Client: The target is acyl carrier protein from Bacteroidota: MEDKFLSLFREQFMETDIAAINHNTEFRTIGEWSSLLALCVIAMVDENYGVKLSDVDMKSCTRVADIYSIVSSRS

The starting antibody Fv, numbered sequentially along each chain, is: VH: DVQLQESGPGLVKPSQSLSLTCTVTGYSITSRDLLNWIRQFPGNELEWMGYIIGERVTSYNPSLKSRISITRDTSKNQFFLQLNPVTTEDTATYYCARNHPTYDNIAYWGQGTLVTVSA VL: DIKMTQSPSLMSASPGEKVTMTCSASSSNNDLYWYQQKPRSSPKPWIYLVSNLVSGVPARFSGSGSGTSYSLTISSMEAEDAATYYCQQALLFLRTFGAGTKLEIK

Here is the predicted structure of the unmutated complex.
Amino acid sequence: MEDKFLSLFREQFMETDIAAINHNTEFRTIGEWSSLLALCVIAMVDENYGVKLSDVDMKSCTRVADIYSIVSSRS
Amino acid sequence: DVQLQESGPGLVKPSQSLSLTCTVTGYSITSRDLLNWIRQFPGNELEWMGYIIGERVTSYNPSLKSRISITRDTSKNQFFLQLNPVTTEDTATYYCARNHPTYDNIAYWGQGTLVTVSA
Amino acid sequence: DIKMTQSPSLMSASPGEKVTMTCSASSSNNDLYWYQQKPRSSPKPWIYLVSNLVSGVPARFSGSGSGTSYSLTISSMEAEDAATYYCQQALLFLRTFGAGTKLEIK
Repeated sequence: MEDKFLSLFREQFMETDIAAINHNTEFRTIGEWSSLLALCVIAMVDENYGVKLSDVDMKSCTRVADIYSIVSSRS
Repeated sequence: DVQLQESGPGLVKPSQSLSLTCTVTGYSITSRDLLNWIRQFPGNELEWMGYIIGERVTSYNPSLKSRISITRDTSKNQFFLQLNPVTTEDTATYYCARNHPTYDNIAYWGQGTLVTVSA
Repeated sequence: DIKMTQSPSLMSASPGEKVTMTCSASSSNNDLYWYQQKPRSSPKPWIYLVSNLVSGVPARFSGSGSGTSYSLTISSMEAEDAATYYCQQALLFLRTFGAGTKLEIK
């Protein structure tokens, strides 16, 4: 489940070397990160886990694992 | 070449529902596309109405409250606006638009369709 | 909740003049965009993320600002620059346009 989430998260990036992205990555430091990428992640989570992430949820997260923690606790 | 085209009735009566279709050609819409409806009032003021991304993640302008619904049909390469009920204050040119995938500006606009709300 | 104020609502400039218009936002955010619109046409993206010119936009255009205050500048007015310019700010879930600045050629 954690590996599935990382794979789906990595798929949102089009110009980033995904091998550099792991559970401990601070996602806002990735050069490609943007408000649009945040929305892509929110849409991916809704589609694959049935969880609706809010602006507050995303602001509380720093690392990729932080997002998964919220997702797993609500799915 | 990517094109967006609005279609729907040009005249709607007050208290009825406004339904518009945006048809996308030259490009297959994906779950990454941020798809907007924007309107321009007769005084040229622009109002962002809302967007859809993915199958069903939407965000709407609070000024439209629960009058607005944006949906999509990927199999038809279309997305839709419903505004219900309408008043004469909803008379505007309606645009559909897609954000640039990297720069996140509203990059690709339809030509617009005028909708007049009158009795 | 984002509220945008553009100033002035209308201005004129002669060819060669420097033009500056402003956009003020109630929320501090550097996700600010500019659009050019000419009569009978859809708005065109013009400047993205405060200061980056969209491909094909003449180098005489520039954007600047931070926080709640932003500007679009034309270093030397050309007749083809006569248009209405809209700023737009984005938060994660909300988008808001300014009321526009109509720029006319003298």

Consultant: All structures and binding effects here are computed predictions, not measurements.

Client: VH Ser31 grazes target Glu47, and VH Arg32 rests against target Cys40. What happens to affinity when both become Tyr?

Consultant: Predicted affinity falls. Tyr31 hydrogen-bonds to target Glu47 and Tyr32 meets target Met14 and Cys40, but VH Arg56 loses its salt bridge to target Asp46, which may outweigh those gains.

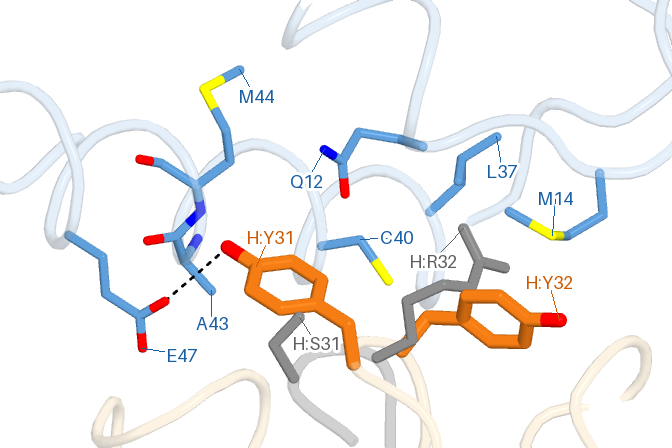
VH Ser31 and Arg32 to Tyr near target Cys40 and Glu47, with old side chains gray, new ones orange and target residues blue. Dashes in these pictures mark polar contacts in a single prediction; the discussion ignores those that don't recur across predictions.

Client: Is VH Ser31 to Ala, Arg32 to Lys and Gly54 to Ala enhancing or reducing? Gly54 skims target Ala43.

Consultant: Expected to be reducing. Lys32 reaches target Glu11, Gln12 and Cys40, while Ala31 loses contact. No single cause stands out.

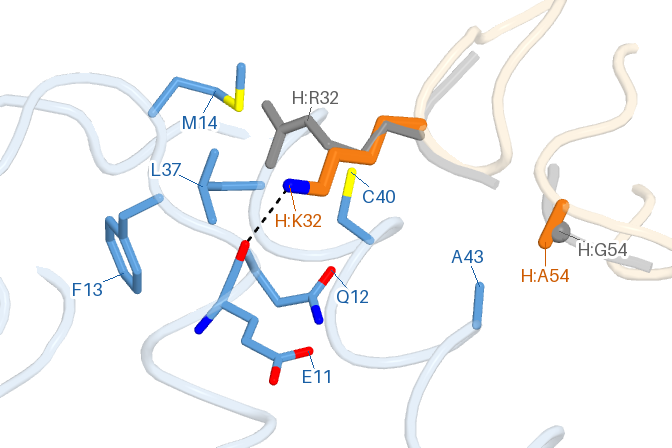
VH Arg32 to Lys and Gly54 to Ala near target Glu11, Cys40 and Ala43.

Client: VL Leu92 and Phe93 both contact target Leu39, Ile42 and Asp55. Does binding go down with Leu92 to Gly and Phe93 to Ile?

Consultant: Yes, predicted binding drops. Both now reach only target Asp55, probably leaving the hydrophobic patch poorly covered.

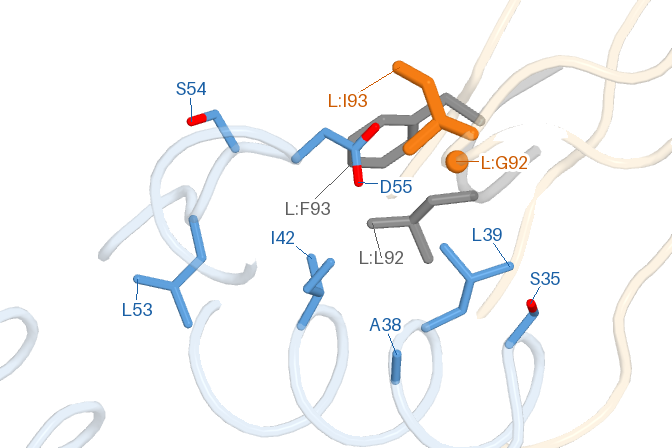
VL Leu92 to Gly and Phe93 to Ile near target Leu39, Ile42 and Asp55.

Client: Keep or cut VH Gly54 to Tyr, beside target Ala43, with VL Leu92 to Asn, on that patch?

Consultant: Cut; modelled binding is far worse. No reliable pose emerges, so crowding and lost hydrophobic contact are only guesses.

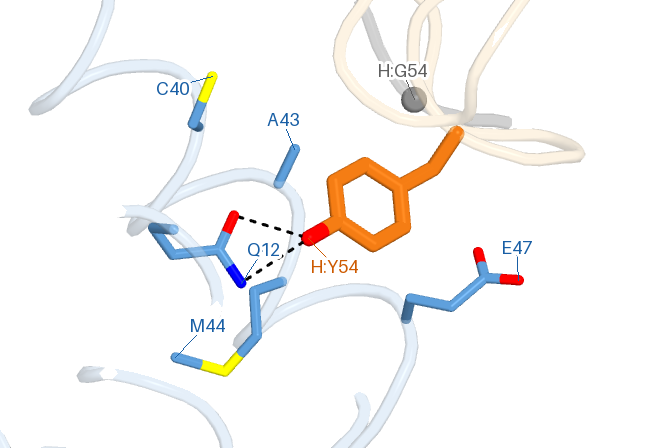
VH Gly54 to Tyr near target Cys40 and Ala43.

Client: VH Thr102 brushes target Glu15. What does Thr102 to Gly do to affinity?

Consultant: Predicted affinity holds steady, and the template stays. VH Asp104 replaces VL Asp31 in hydrogen-bonding to target Ser35, perhaps offsetting reduced packing by VL Phe93.

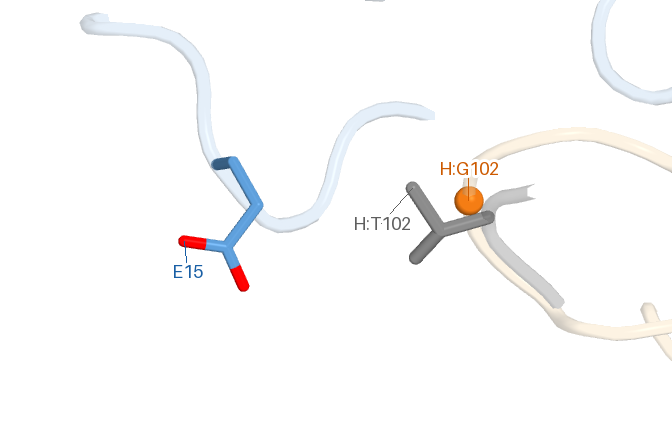
VH Thr102 to Gly near target Glu15.

Client: VL Asp31 hydrogen-bonds to target Ser35; VL Leu92 covers target Leu39, which VL Arg95 grazes. Should Asp31 to Gly, Leu92 to Ala and Arg95 to Lys enhance or reduce affinity?

Consultant: They are expected to reduce it. Only Ala92 retains even faint contact, suggesting a cost from lost bonding and packing.

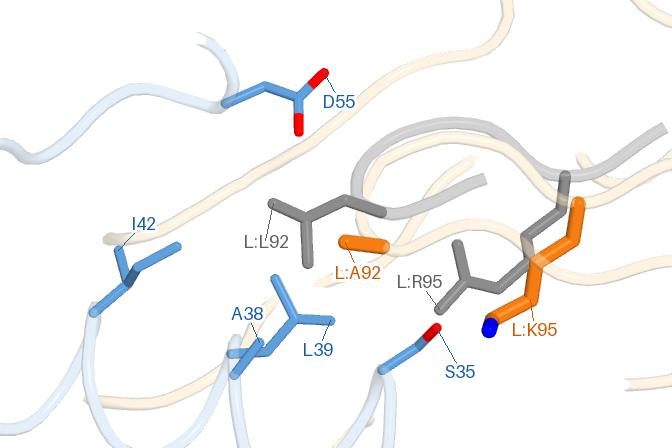
VL Leu92 to Ala and Arg95 to Lys near target Ser35 and Leu39.

Client: Does binding drop with VH Gly54 to Ala, by target Ala43, and VL Asp31 to Phe, at target Ser35?

Consultant: Yes, in the prediction. Phe31 lies against target Ser34, but its ring cannot replace the hydrogen bond. Ala54 may also contribute.

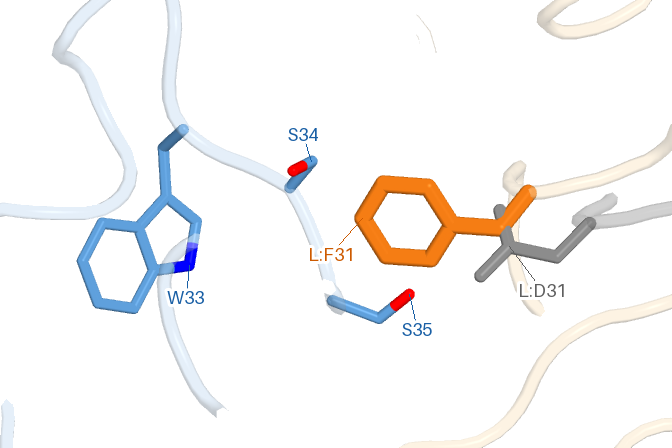
VL Asp31 to Phe near target Ser34 and Ser35.

Client: VH Ser31 and Glu55 both sit near target Glu47, the latter with a like charge. Your call on Ser31 to Gly with Glu55 to Lys?

Consultant: Indifferent; computed binding is flat, so neither is adopted. Lys55 contacts target Glu47 and bonds to it through its own backbone. Gly31 might cancel any charge benefit.

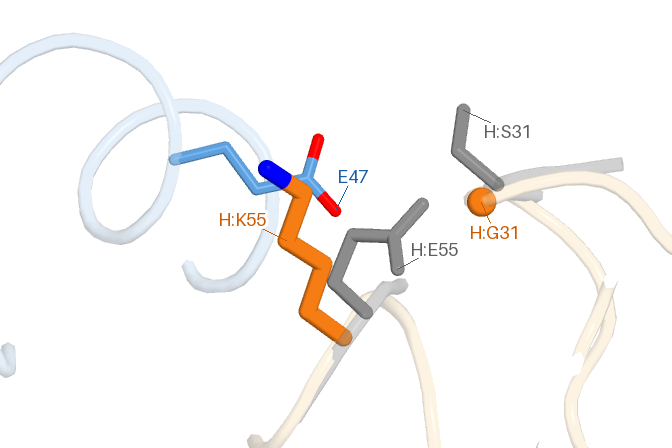
VH Ser31 to Gly and Glu55 to Lys near target Glu47.

Client: VH Leu34 lies against target Leu36 and Leu39. What happens with Leu34 to Glu plus VH Glu55 to Ser?

Consultant: Predicted affinity is about level, leaving the template unchanged. Glu34 hardly reaches the leucines, while Ser55 hydrogen-bonds to target Glu47, possibly an even trade.

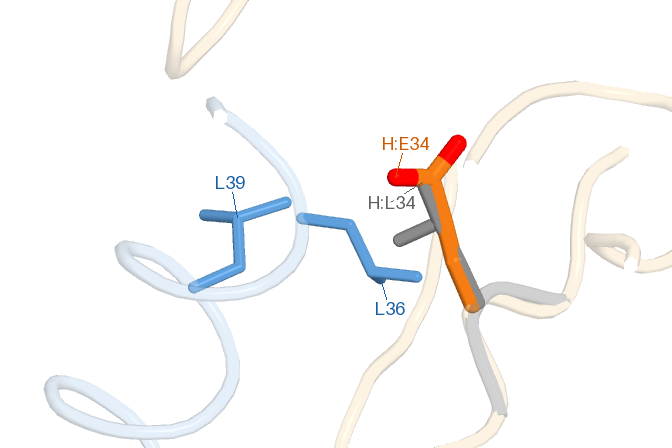
VH Leu34 to Glu near target Leu36 and Leu39.

Client: VH Asp104 contacts target Leu36, which VH His100 skims. Is His100 to Arg and Asp104 to Glu, with VH Gly54 to Leu, enhancing or reducing?

Consultant: Expected to be strongly reducing. Leu54 presses on target Ala43 and Asp46, the pose shifts, and the VH Arg56 salt bridge disappears. Arg100 and Glu104 make no stable contact. Added bulk may displace the binder.

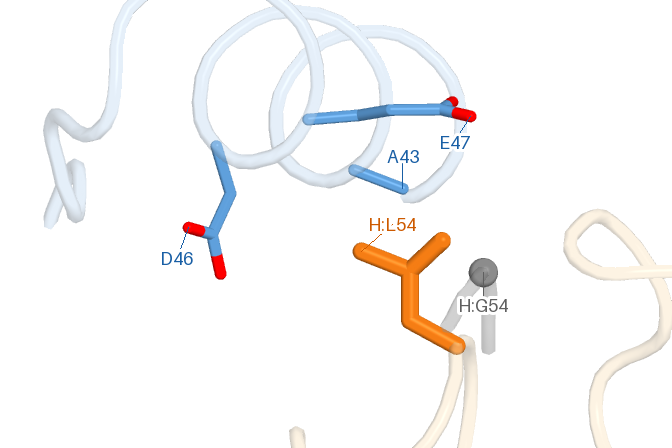
VH Gly54 to Leu near target Ala43 and Asp46.

Client: VL Ala90 has no consistent target contact. Does binding go down after Ala90 to Met?

Consultant: No, predicted binding goes up, and this becomes the template. Met90 makes no stable contact either, but VH Asp104 gains a bond to the target Leu36 backbone while VL Phe93 leaves target Leu39. The benefit is probably indirect, perhaps through loop packing.

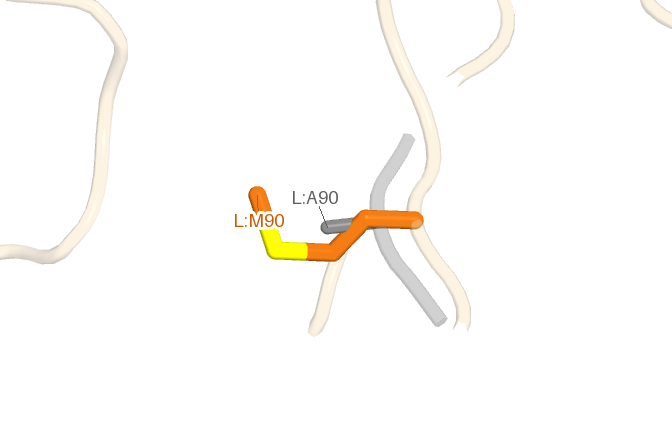
VL Ala90 to Met, with no target residue close enough to show.

Client: VH Val57 contacts target Ala43 and Asp46; VL Leu92 still covers target Leu39 and Ile42. Keep or cut VH Gly54 to Phe, VH Val57 to Ile and VL Leu92 to Asp?

Consultant: Cut; predicted binding worsens greatly, with no trustworthy pose. Bulk at 54 and charge against a hydrophobic patch are plausible causes.

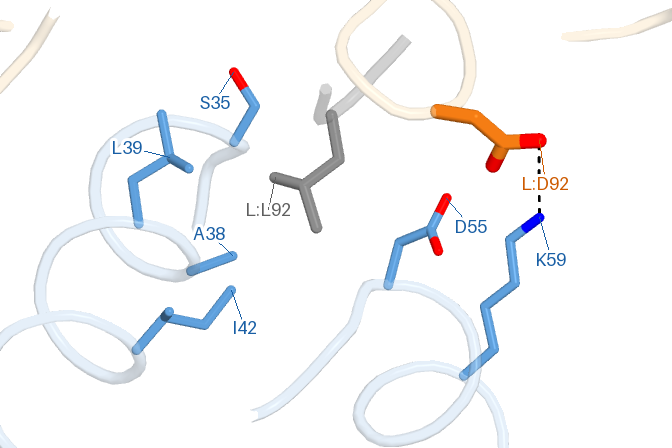
VL Leu92 to Asp near target Leu39, Ile42 and Asp55.

Client: VH Asn99 has no regular target partner. What happens with Asn99 to Ser?

Consultant: Predicted affinity falls. Ser99 has none either, so contacts do not explain it.

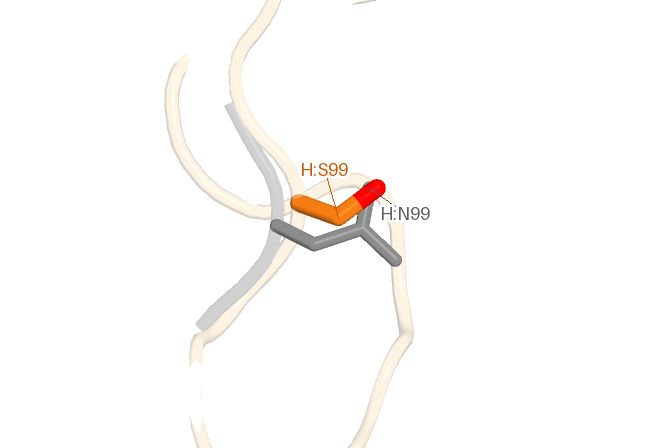
VH Asn99 to Ser, with no target residue within drawing range.

Client: Is VH Glu55 to Lys, near target Glu47, with VH His100 to Ser, at the edge of target Leu36, enhancing or reducing?

Consultant: Expected to be enhancing; both enter the template. Lys55 has no stable contact, Ser100 still skims target Leu36, and VH Asp104 gains a bond to the target Ser35 backbone. Less repulsion may help, but the earlier Lys55 variant was flat, so neither substitution earns sole credit.

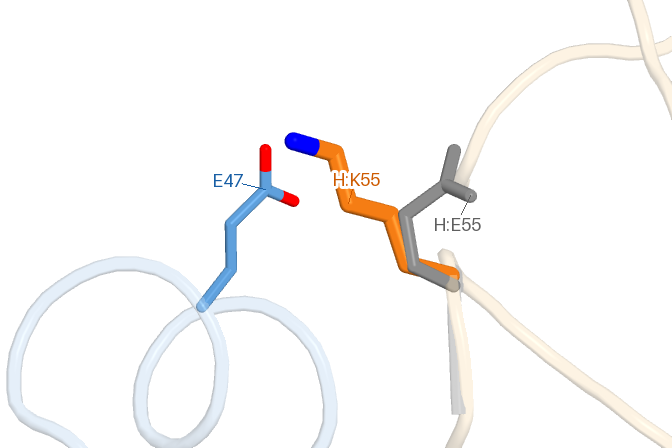
VH Glu55 to Lys near target Glu47.

Client: VH Asp104 now bonds to the target backbone at Ser35 and Leu36; VL Phe93 contacts target Ser54 and Asp55. Does binding drop with VH Lys55 to Ser, VH Asp104 to Glu and VL Phe93 to Leu?

Consultant: Yes, predicted binding drops sharply, although Ser55 bonds to target Glu47 and Glu104 to target Ser34 and Ser35. Losing the bond to target Leu36 and the packing against target Ser54 may matter more.

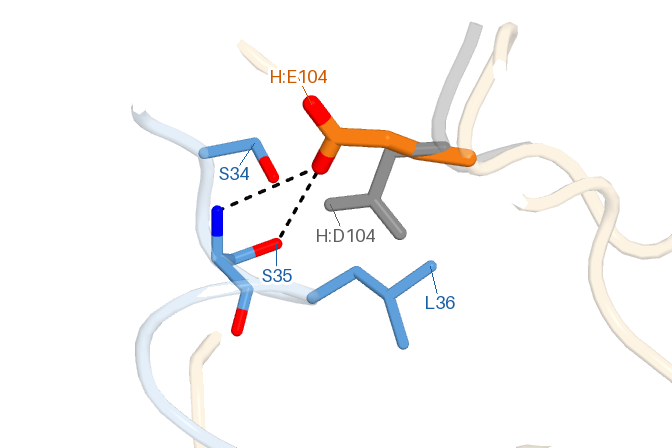
VH Asp104 to Glu near target Ser34, Ser35 and Leu36.

Client: VH Ile53 covers target Leu39, Cys40 and Ala43, and VH Arg56 pairs with target Asp46. Your call on VH Ile53 to Thr, Lys55 to Arg and Arg56 to Asn?

Consultant: Cut; modelled binding is much worse. Arg55 bonds to target Gln12 and Cys40, but Thr53 moves to target Leu36 and Asn56 disengages. Losing both hydrophobic cover and the salt bridge is the likely cost.

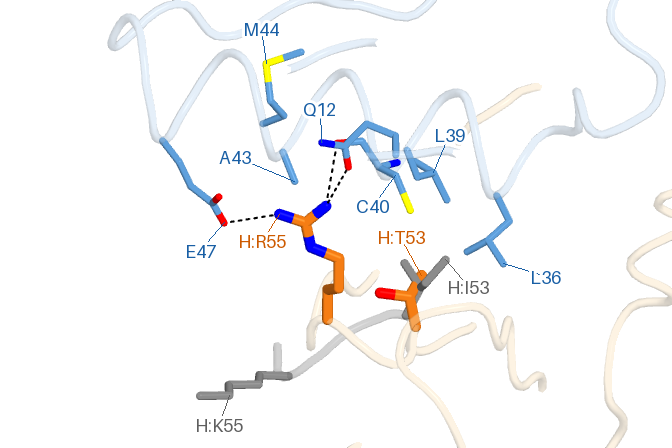
VH Ile53 to Thr and Lys55 to Arg near target Gln12, Leu36 and Cys40, with the old binder overlaid on the new pose.

Client: VH Asn99, VH Tyr103 and VL Asp31 lack stable target contacts in this template. What happens with Asn99 to Ser, Tyr103 to Pro and Asp31 to Glu?

Consultant: Predicted affinity rises, and all three are kept. Pro103 meets target Glu15, Ser99 grazes target Leu36, and Glu31 and VL Arg95 hydrogen-bond to target Ser35, while VH Asp104 loses its backbone bonds. Glutamate's longer reach may help. Ser99 alone was unfavorable, so the gain probably depends on one or both companions.

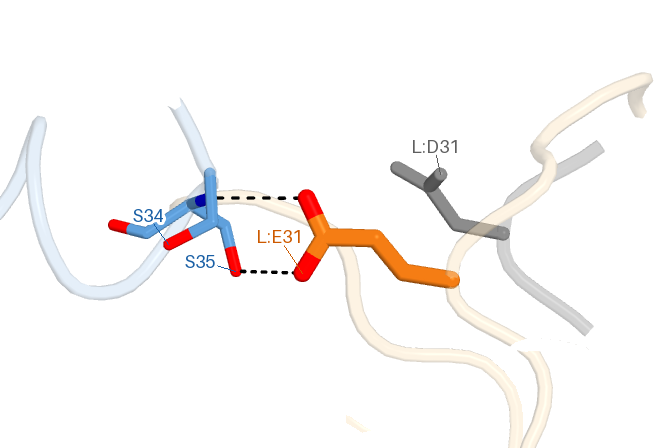
VL Asp31 to Glu near target Ser34 and Ser35.

Client: Which design is best overall?

Consultant: That variant, predicted to bind far better than the start. It carries VH Glu55 to Lys, Asn99 to Ser, His100 to Ser and Tyr103 to Pro, with VL Asp31 to Glu and Ala90 to Met: VH: DVQLQESGPGLVKPSQSLSLTCTVTGYSITSRDLLNWIRQFPGNELEWMGYIIGKRVTSYNPSLKSRISITRDTSKNQFFLQLNPVTTEDTATYYCARSSPTPDNIAYWGQGTLVTVSA VL: DIKMTQSPSLMSASPGEKVTMTCSASSSNNELYWYQQKPRSSPKPWIYLVSNLVSGVPARFSGSGSGTSYSLTISSMEAEDAATYYCQQMLLFLRTFGAGTKLEIK

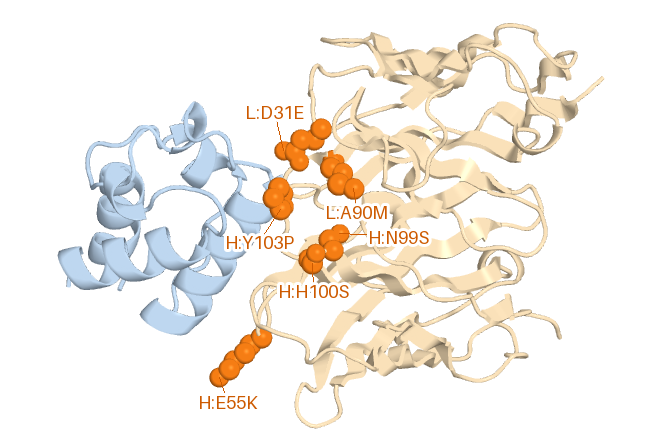
The final complex, with target pale blue, binder pale orange and substituted side chains as orange spheres.

Client: What does this target want from a binder?

Consultant: The predictions favor hydrophobic cover over the target helix from Leu36 to Ala43, supplied by VH Leu34, Tyr51, Ile53 and Val57 and VL Leu92, with aromatic VL Phe93 alongside. Around it they favor polar partners: VH Arg56 for target Asp46, and VL Glu31 and Arg95 for target Ser35. They also favor VL Met90 away from direct contact and, in combination, VH Lys55, Ser100 and Pro103.

They disfavor small or polar residues at VL 92, enlarging VH Gly54, and giving up VH Ile53 and Arg56, although each warning comes from combined substitutions. Extra hydrogen bonds alone do not ensure better predicted binding.